Nanobody variants against a bacterial DUF5655 domain-containing protein

The target was a bacterial DUF5655 domain-containing protein: MKSETEQALNAFIEEWQDTSATNKKIFVHFKDYLNHKEGVLLDFIARPGLTYSLRGVHKAQKDKDLFVMVDVIEDATRWLSICFYGNMITDPEERGDFVPGGLLGEDAVCFDLEEQDDALVTYIETRLDEAWLNASSK

The starting nanobody, numbered sequentially along its chain, was: QGQLVESGGGLVQPGGSLRLSCADAGDKDVPYRLAWYRQAPGKERELVARIFVQGKLEYADFVKGRFTISRDNAKSTLYLQMNSLKPEDTAMYYCARRVYGFIKIAYWGQGTRVTVSA

Predicted structure:
């Protein structure tokens, strides 16, 4: 991750006022989860007042610009939308939402986190592992 | 962007029924999700029911089969049929639309009040 991107990400986290206990912690958790995976580079795009987009990129990828997008949505309370390319993961419990064209113009499966849901967080971690493994295999 | 406009709230006795409506003039060509939320005085807003982009339905646990979410595509109207109403269902009810275009955006109506009391 470039130094400028790391500074922007850390500044965003630092300035996030967590008036509900969970969504900032979950975002930091996914950031750390991705950062610990081999070959992963993080990218971060801030659109103040709209979205803040954390992106996981594997150094082996040639055909895609990312393997996961973790968005923070500005709303009455910030919430998370985690999207994967539909062909990179499975969704055996059908917890995701299939969104045609929802990830950089390609079909996506997206998971929204608005409140505490430890089971859904664990489920998404498995999807992250699937997408990371897919992205690492060229 | 089209406004979400709720209607159908009111005062009803316990055990009664109400049907909430939400006029949704939003662009149908962009993927979107629809939902009903509620907020009781002094409490946080909570999900009641939603329709996912591909039509899957989800209900909060407290609904327990009493409410039904539906959409009439011809009328661009979202509904919440509420049966077996209880005093704890007293809240402001909000329609919500989440657009999954290039940038994800959430839209809210101004709400309709539901009061359940004897």

Every structure and binding outcome here was predicted by computation, not measured.

The first design changed K to P at position 104, in the binder's CDR3, and predicted binding became far stronger. Lysine had formed a salt bridge with the target's D71 and touched I73 and S81, whereas proline rested against T51 and I73. A compact ring that stiffens the loop may have suited these strands better than a flexible, charged chain. This design became the template, the base for further edits.

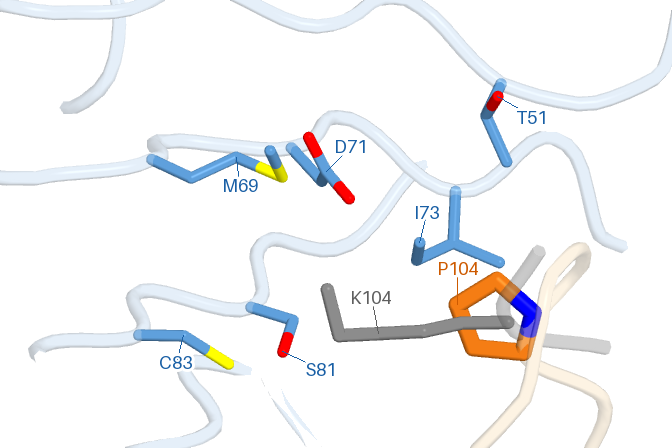
K to P at position 104 near the target's T51, D71 and I73, with the old side chain gray, the new one orange and target residues blue. Only one of the repeated predictions is pictured each time, with dashes for its possible hydrogen bonds; the text counts only contacts that most of the models share.

Next came F to G at position 52, in CDR2, and computed binding went down sharply. The ring had lain against the target's D97, which glycine hardly reached. The binder's Y100 also lost hold of D97, so the ring probably supported contacts beyond its own.

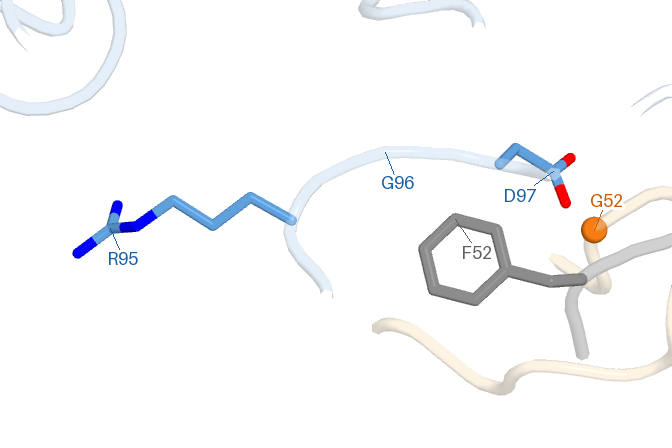
F to G at position 52, beside the target's R95, G96 and D97.

Q to L at position 54, together with F to D at position 102, improved the modelled interface. In CDR2, leucine kept glutamine's contacts with the target's F98 and P100, a nonpolar pair suited to a greasy side chain. In CDR3, where phenylalanine had lacked a stable partner, aspartate made a salt bridge with the target's R55 and a backbone hydrogen bond to R47. Either edit could have been responsible, and both entered the template.

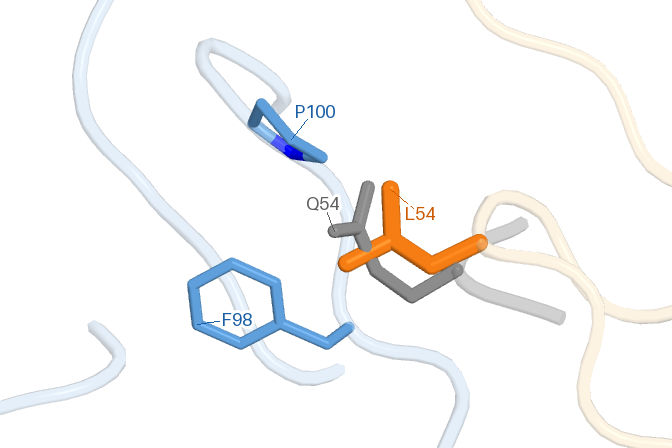
Q to L at position 54, beside the target's F98 and P100.

The calculation strongly disfavored Y to M at position 100, in CDR3. Tyrosine had hydrogen-bonded to the target's D97 and covered D97, V99 and C110. Methionine, lacking both ring and hydroxyl, touched V99 and D112. The binder shifted, and its L54 came away from the target's F98 and P100.

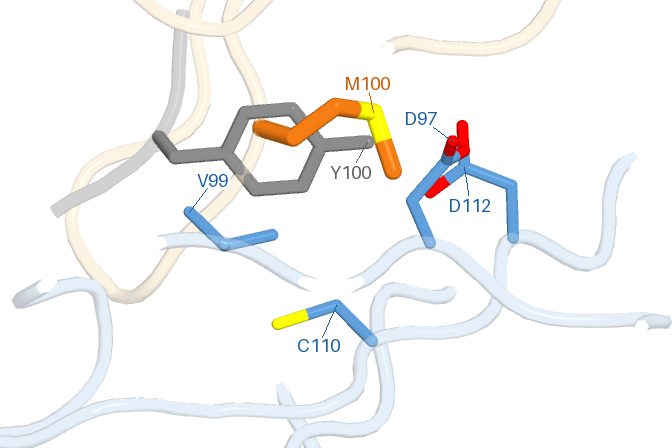
Y to M at position 100, among the target's D97, V99, C110 and D112.

With L to I at position 54 and I to Q at position 103, predicted binding was much weaker. Residue 54 still met the target's F98 and P100, while residue 103, in CDR3, kept the target's R47 but lost L50. Giving up that nonpolar contact was a plausible cost, although the edits were not tested separately.

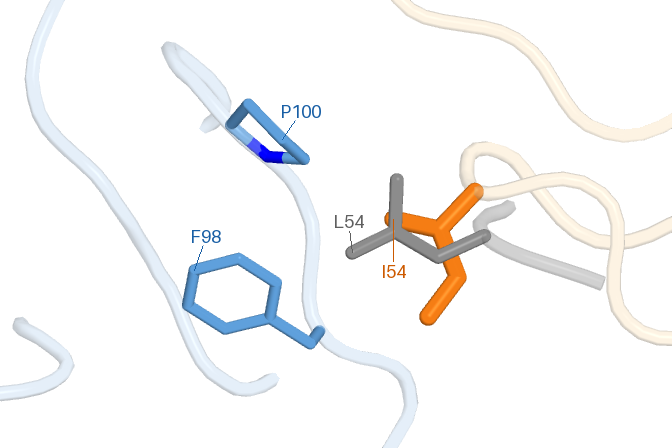
L to I at position 54, beside the target's F98 and P100.

Another design paired F to M at position 52 with L to Y at position 54, and the modelled interface deteriorated. Both positions kept their target partners, D97 for the first and F98 and P100 for the second. Between them, however, the binder's V53 lost its packing and backbone hydrogen bond with D97, suggesting that one or both edits had unseated the loop.

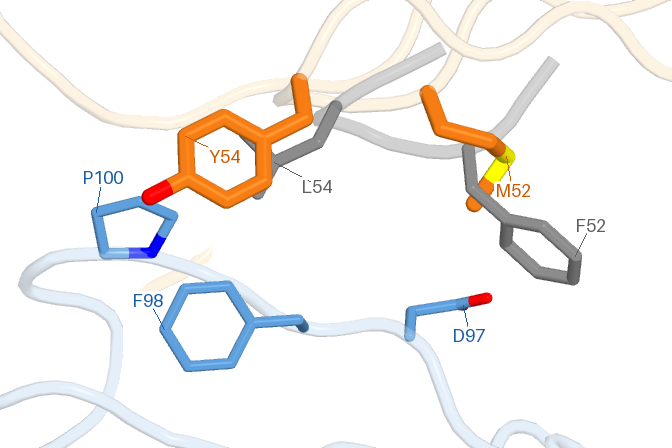
F to M at position 52 and L to Y at position 54, with the target's D97, F98 and P100.

Computed binding went down with F to N at position 52. The small, polar asparagine only grazed the target's D97, and the binder's V53 again let go of that residue. A broad ring seemed better at holding CDR2 against this strand.

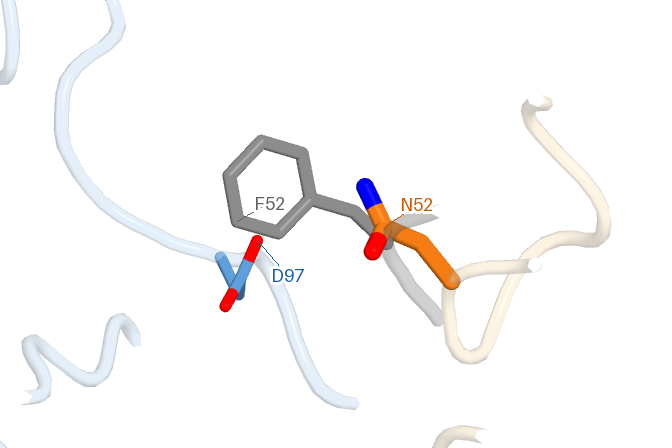
F to N at position 52, beside the target's D97.

In CDR1, R to Y at position 33 was favored by the calculation. Arginine had formed salt bridges with the target's D112 and E114. Tyrosine instead lay against D112 and hydrogen-bonded to it, while the binder's A106 gained contact with the target's W79. Even at this acidic patch, packing with a hydrogen bond apparently outweighed the lost charge. The template now carried Y33.

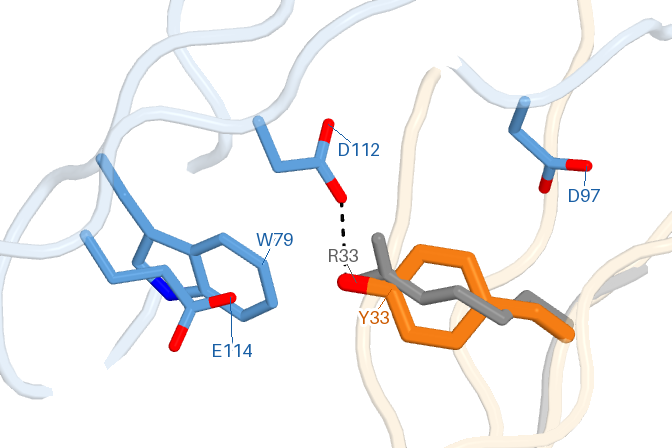
R to Y at position 33, among the target's W79, D97, D112 and E114.

P to Q at position 104 made predicted binding far weaker. Proline had sat against the target's T51 and I73, but the glutamine variant could not be placed reliably, so there were no new contacts to interpret. Lost loop rigidity was one possible cause.

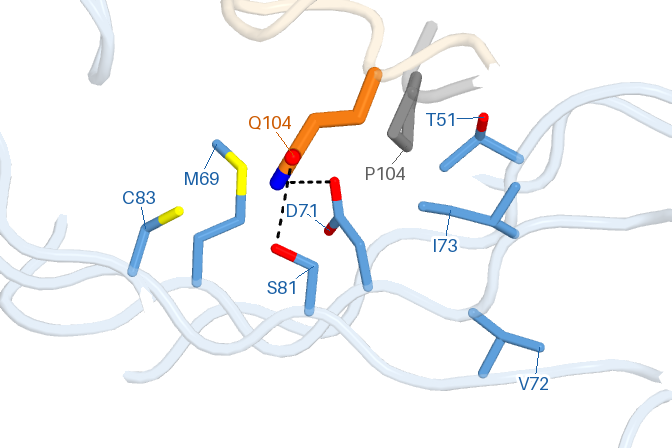
P to Q at position 104, near the target's T51, D71 and I73.

After R to Y at position 98, in CDR3, computed binding fell steeply. Arginine had stretched along the target's I73 and W79, hydrogen-bonded to S81 and formed a salt bridge with D112. The variant gave no trustworthy arrangement, perhaps because a neutral ring could not supply that mix of reach and charge.

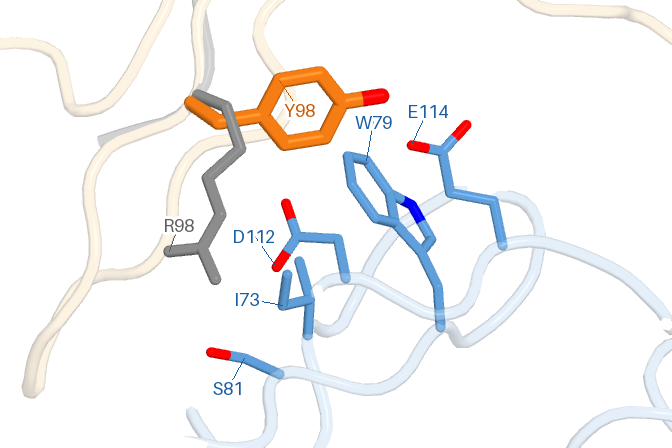
R to Y at position 98, with the variant laid onto the earlier design's pose near the target's I73, W79, S81 and D112.

Y to M at position 100 returned, now on the template containing Y33, and was heavily disfavored. This time the binder's placement was too uncertain to read. The result again suggested that tyrosine's contacts with the target's D97, V99 and C110 helped to anchor CDR3.

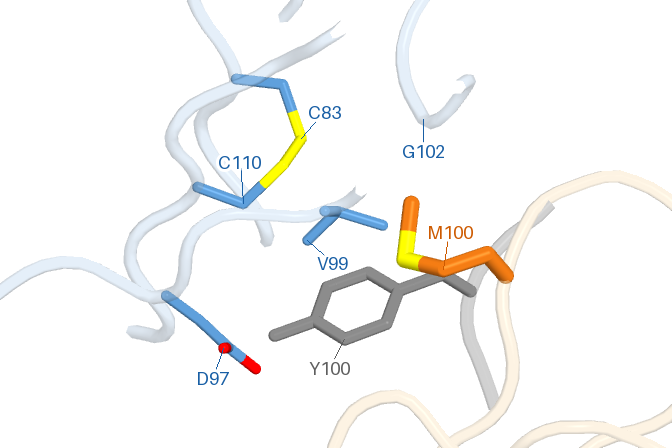
Y to M at position 100, with the variant laid onto the earlier design's pose near the target's D97, V99 and C110.

With R to L at position 98, the modelled interface deteriorated badly. Leucine kept none of arginine's contacts with the target's I73, W79, S81 and D112, and the binder sat differently. As with tyrosine, a neutral replacement appeared unable to do arginine's job.

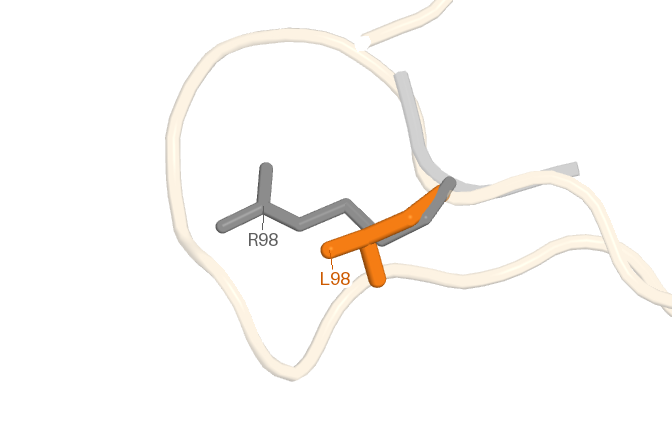
R to L at position 98, with the old binder laid onto the new pose.

V to Y at position 53 came with L to N at position 54, and predicted binding was much weaker. Tyrosine kept the backbone hydrogen bond to the target's D97 but leaned on P100 instead of D97. Asparagine made its own backbone hydrogen bond to D97 and gave up leucine's contacts with F98 and P100. The added bond may not have repaid the lost packing, though neither edit could be blamed alone.

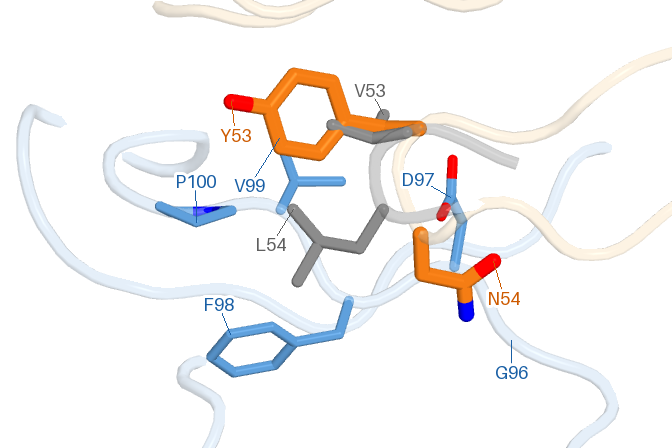
V to Y at position 53 and L to N at position 54, along the target's G96 to P100.

The pairing of Y to S at position 33 and P to L at position 104 sent computed binding far down. Serine lost tyrosine's grip on the target's D112 and merely brushed D97. Leucine kept the target's I73 but exchanged T51 for W79. The binder's R98, Y100 and D102 each lost a contact too, suggesting that the pair had disturbed much of CDR3.

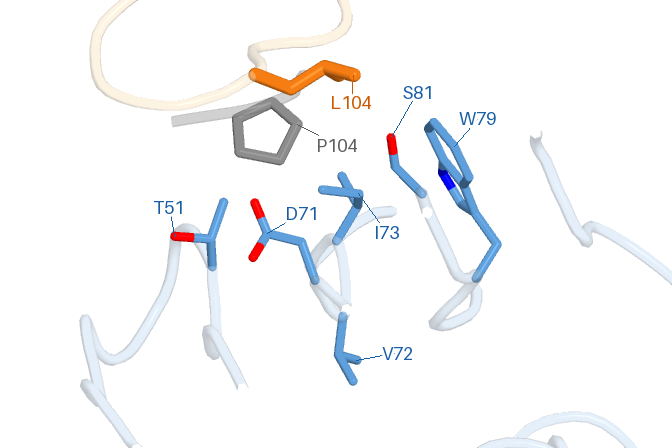
P to L at position 104, near the target's T51, I73 and W79.

F to G at position 52 was repeated on the current template, and the modelled interface deteriorated greatly. Glycine made no lasting contact, and the binder's V53 detached from the target's D97. The binder's R50 gained a salt bridge with D97, but its E58 also came close to that aspartate, probably adding repulsion.

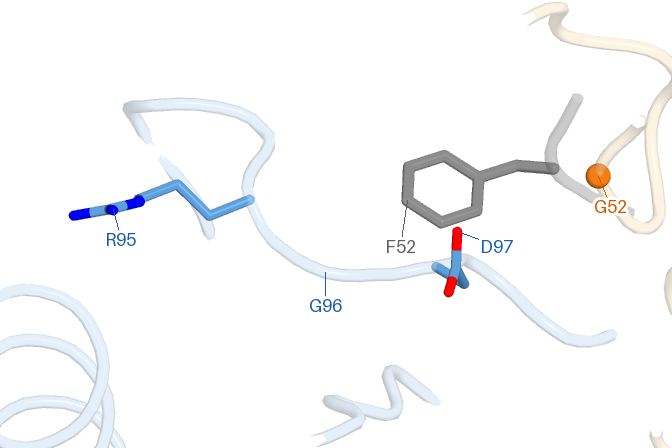
F to G at position 52, beside the target's R95, G96 and D97.

Y to S at position 33 plus F to L at position 52 was strongly disfavored. Serine no longer reached the target's D112 or held any other partner. Leucine still touched the target's D97, yet the binder's V53 lost its backbone hydrogen bond there. The removal of either ring could have contributed.

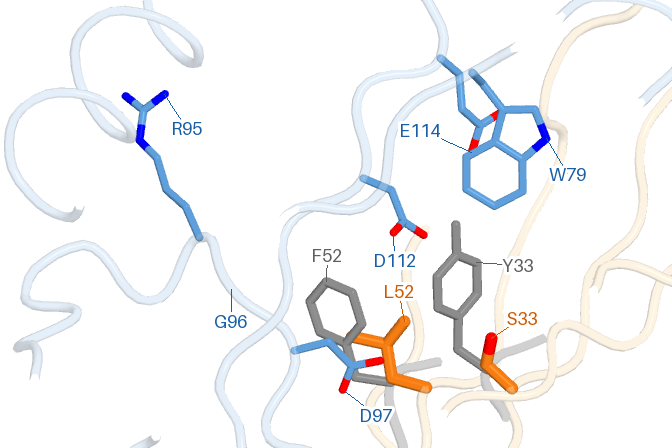
Y to S at position 33 and F to L at position 52, near the target's W79, D97 and D112.

F to Q at position 52 left predicted binding far weaker. Glutamine scarcely met the target's D97, the binder's V53 lost that residue, and its Y33 stopped resting against the target's D112. The contacts did not clearly explain why glutamine cost more than asparagine had on the earlier template.

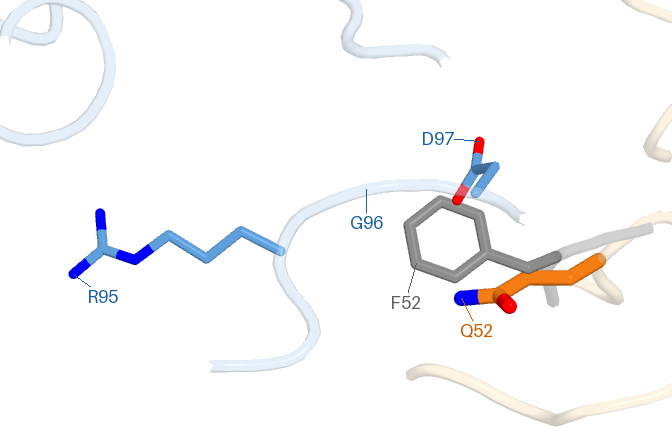
F to Q at position 52, beside the target's R95, G96 and D97.

The best design was therefore the template carrying R to Y at position 33, Q to L at position 54, F to D at position 102 and K to P at position 104. Its predicted binding was far stronger than that of the starting nanobody, and its interface was modelled with confidence. Its sequence was: QGQLVESGGGLVQPGGSLRLSCADAGDKDVPYYLAWYRQAPGKERELVARIFVLGKLEYADFVKGRFTISRDNAKSTLYLQMNSLKPEDTAMYYCARRVYGDIPIAYWGQGTRVTVSA

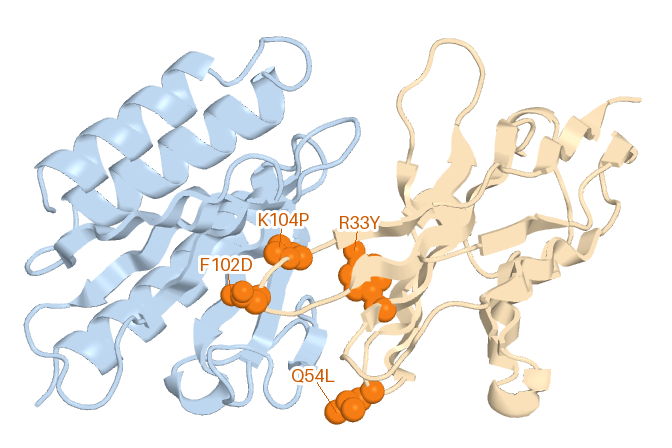
The whole final complex, with the target pale blue, the binder pale orange and the side chains that differ from the start as orange spheres.

Against this target, the predictions favored a CDR3 with a long, positive arginine at 98 reaching the target's D112, a tyrosine at 100 spanning D97, V99 and C110, and a compact proline at 104 against T51 and I73. In the other loops they favored tyrosine at 33 on the target's D112 and phenylalanine at 52 on D97, beside the backbone hydrogen bond made by the binder's V53.

With support only from paired edits, they also favored leucine at 54 on the target's F98 and P100, isoleucine at 103 on L50, and aspartate at 102, whose salt bridge in the final model was with the target's R47. They disfavored removing the rings at binder positions 52 and 100, putting a neutral residue at 98, or replacing the proline at 104. Although the site was rich in acidic residues, positive charge was not favored everywhere: at 33 and 104, computed binding went up when salt bridges gave way to neutral rings that fitted against the target.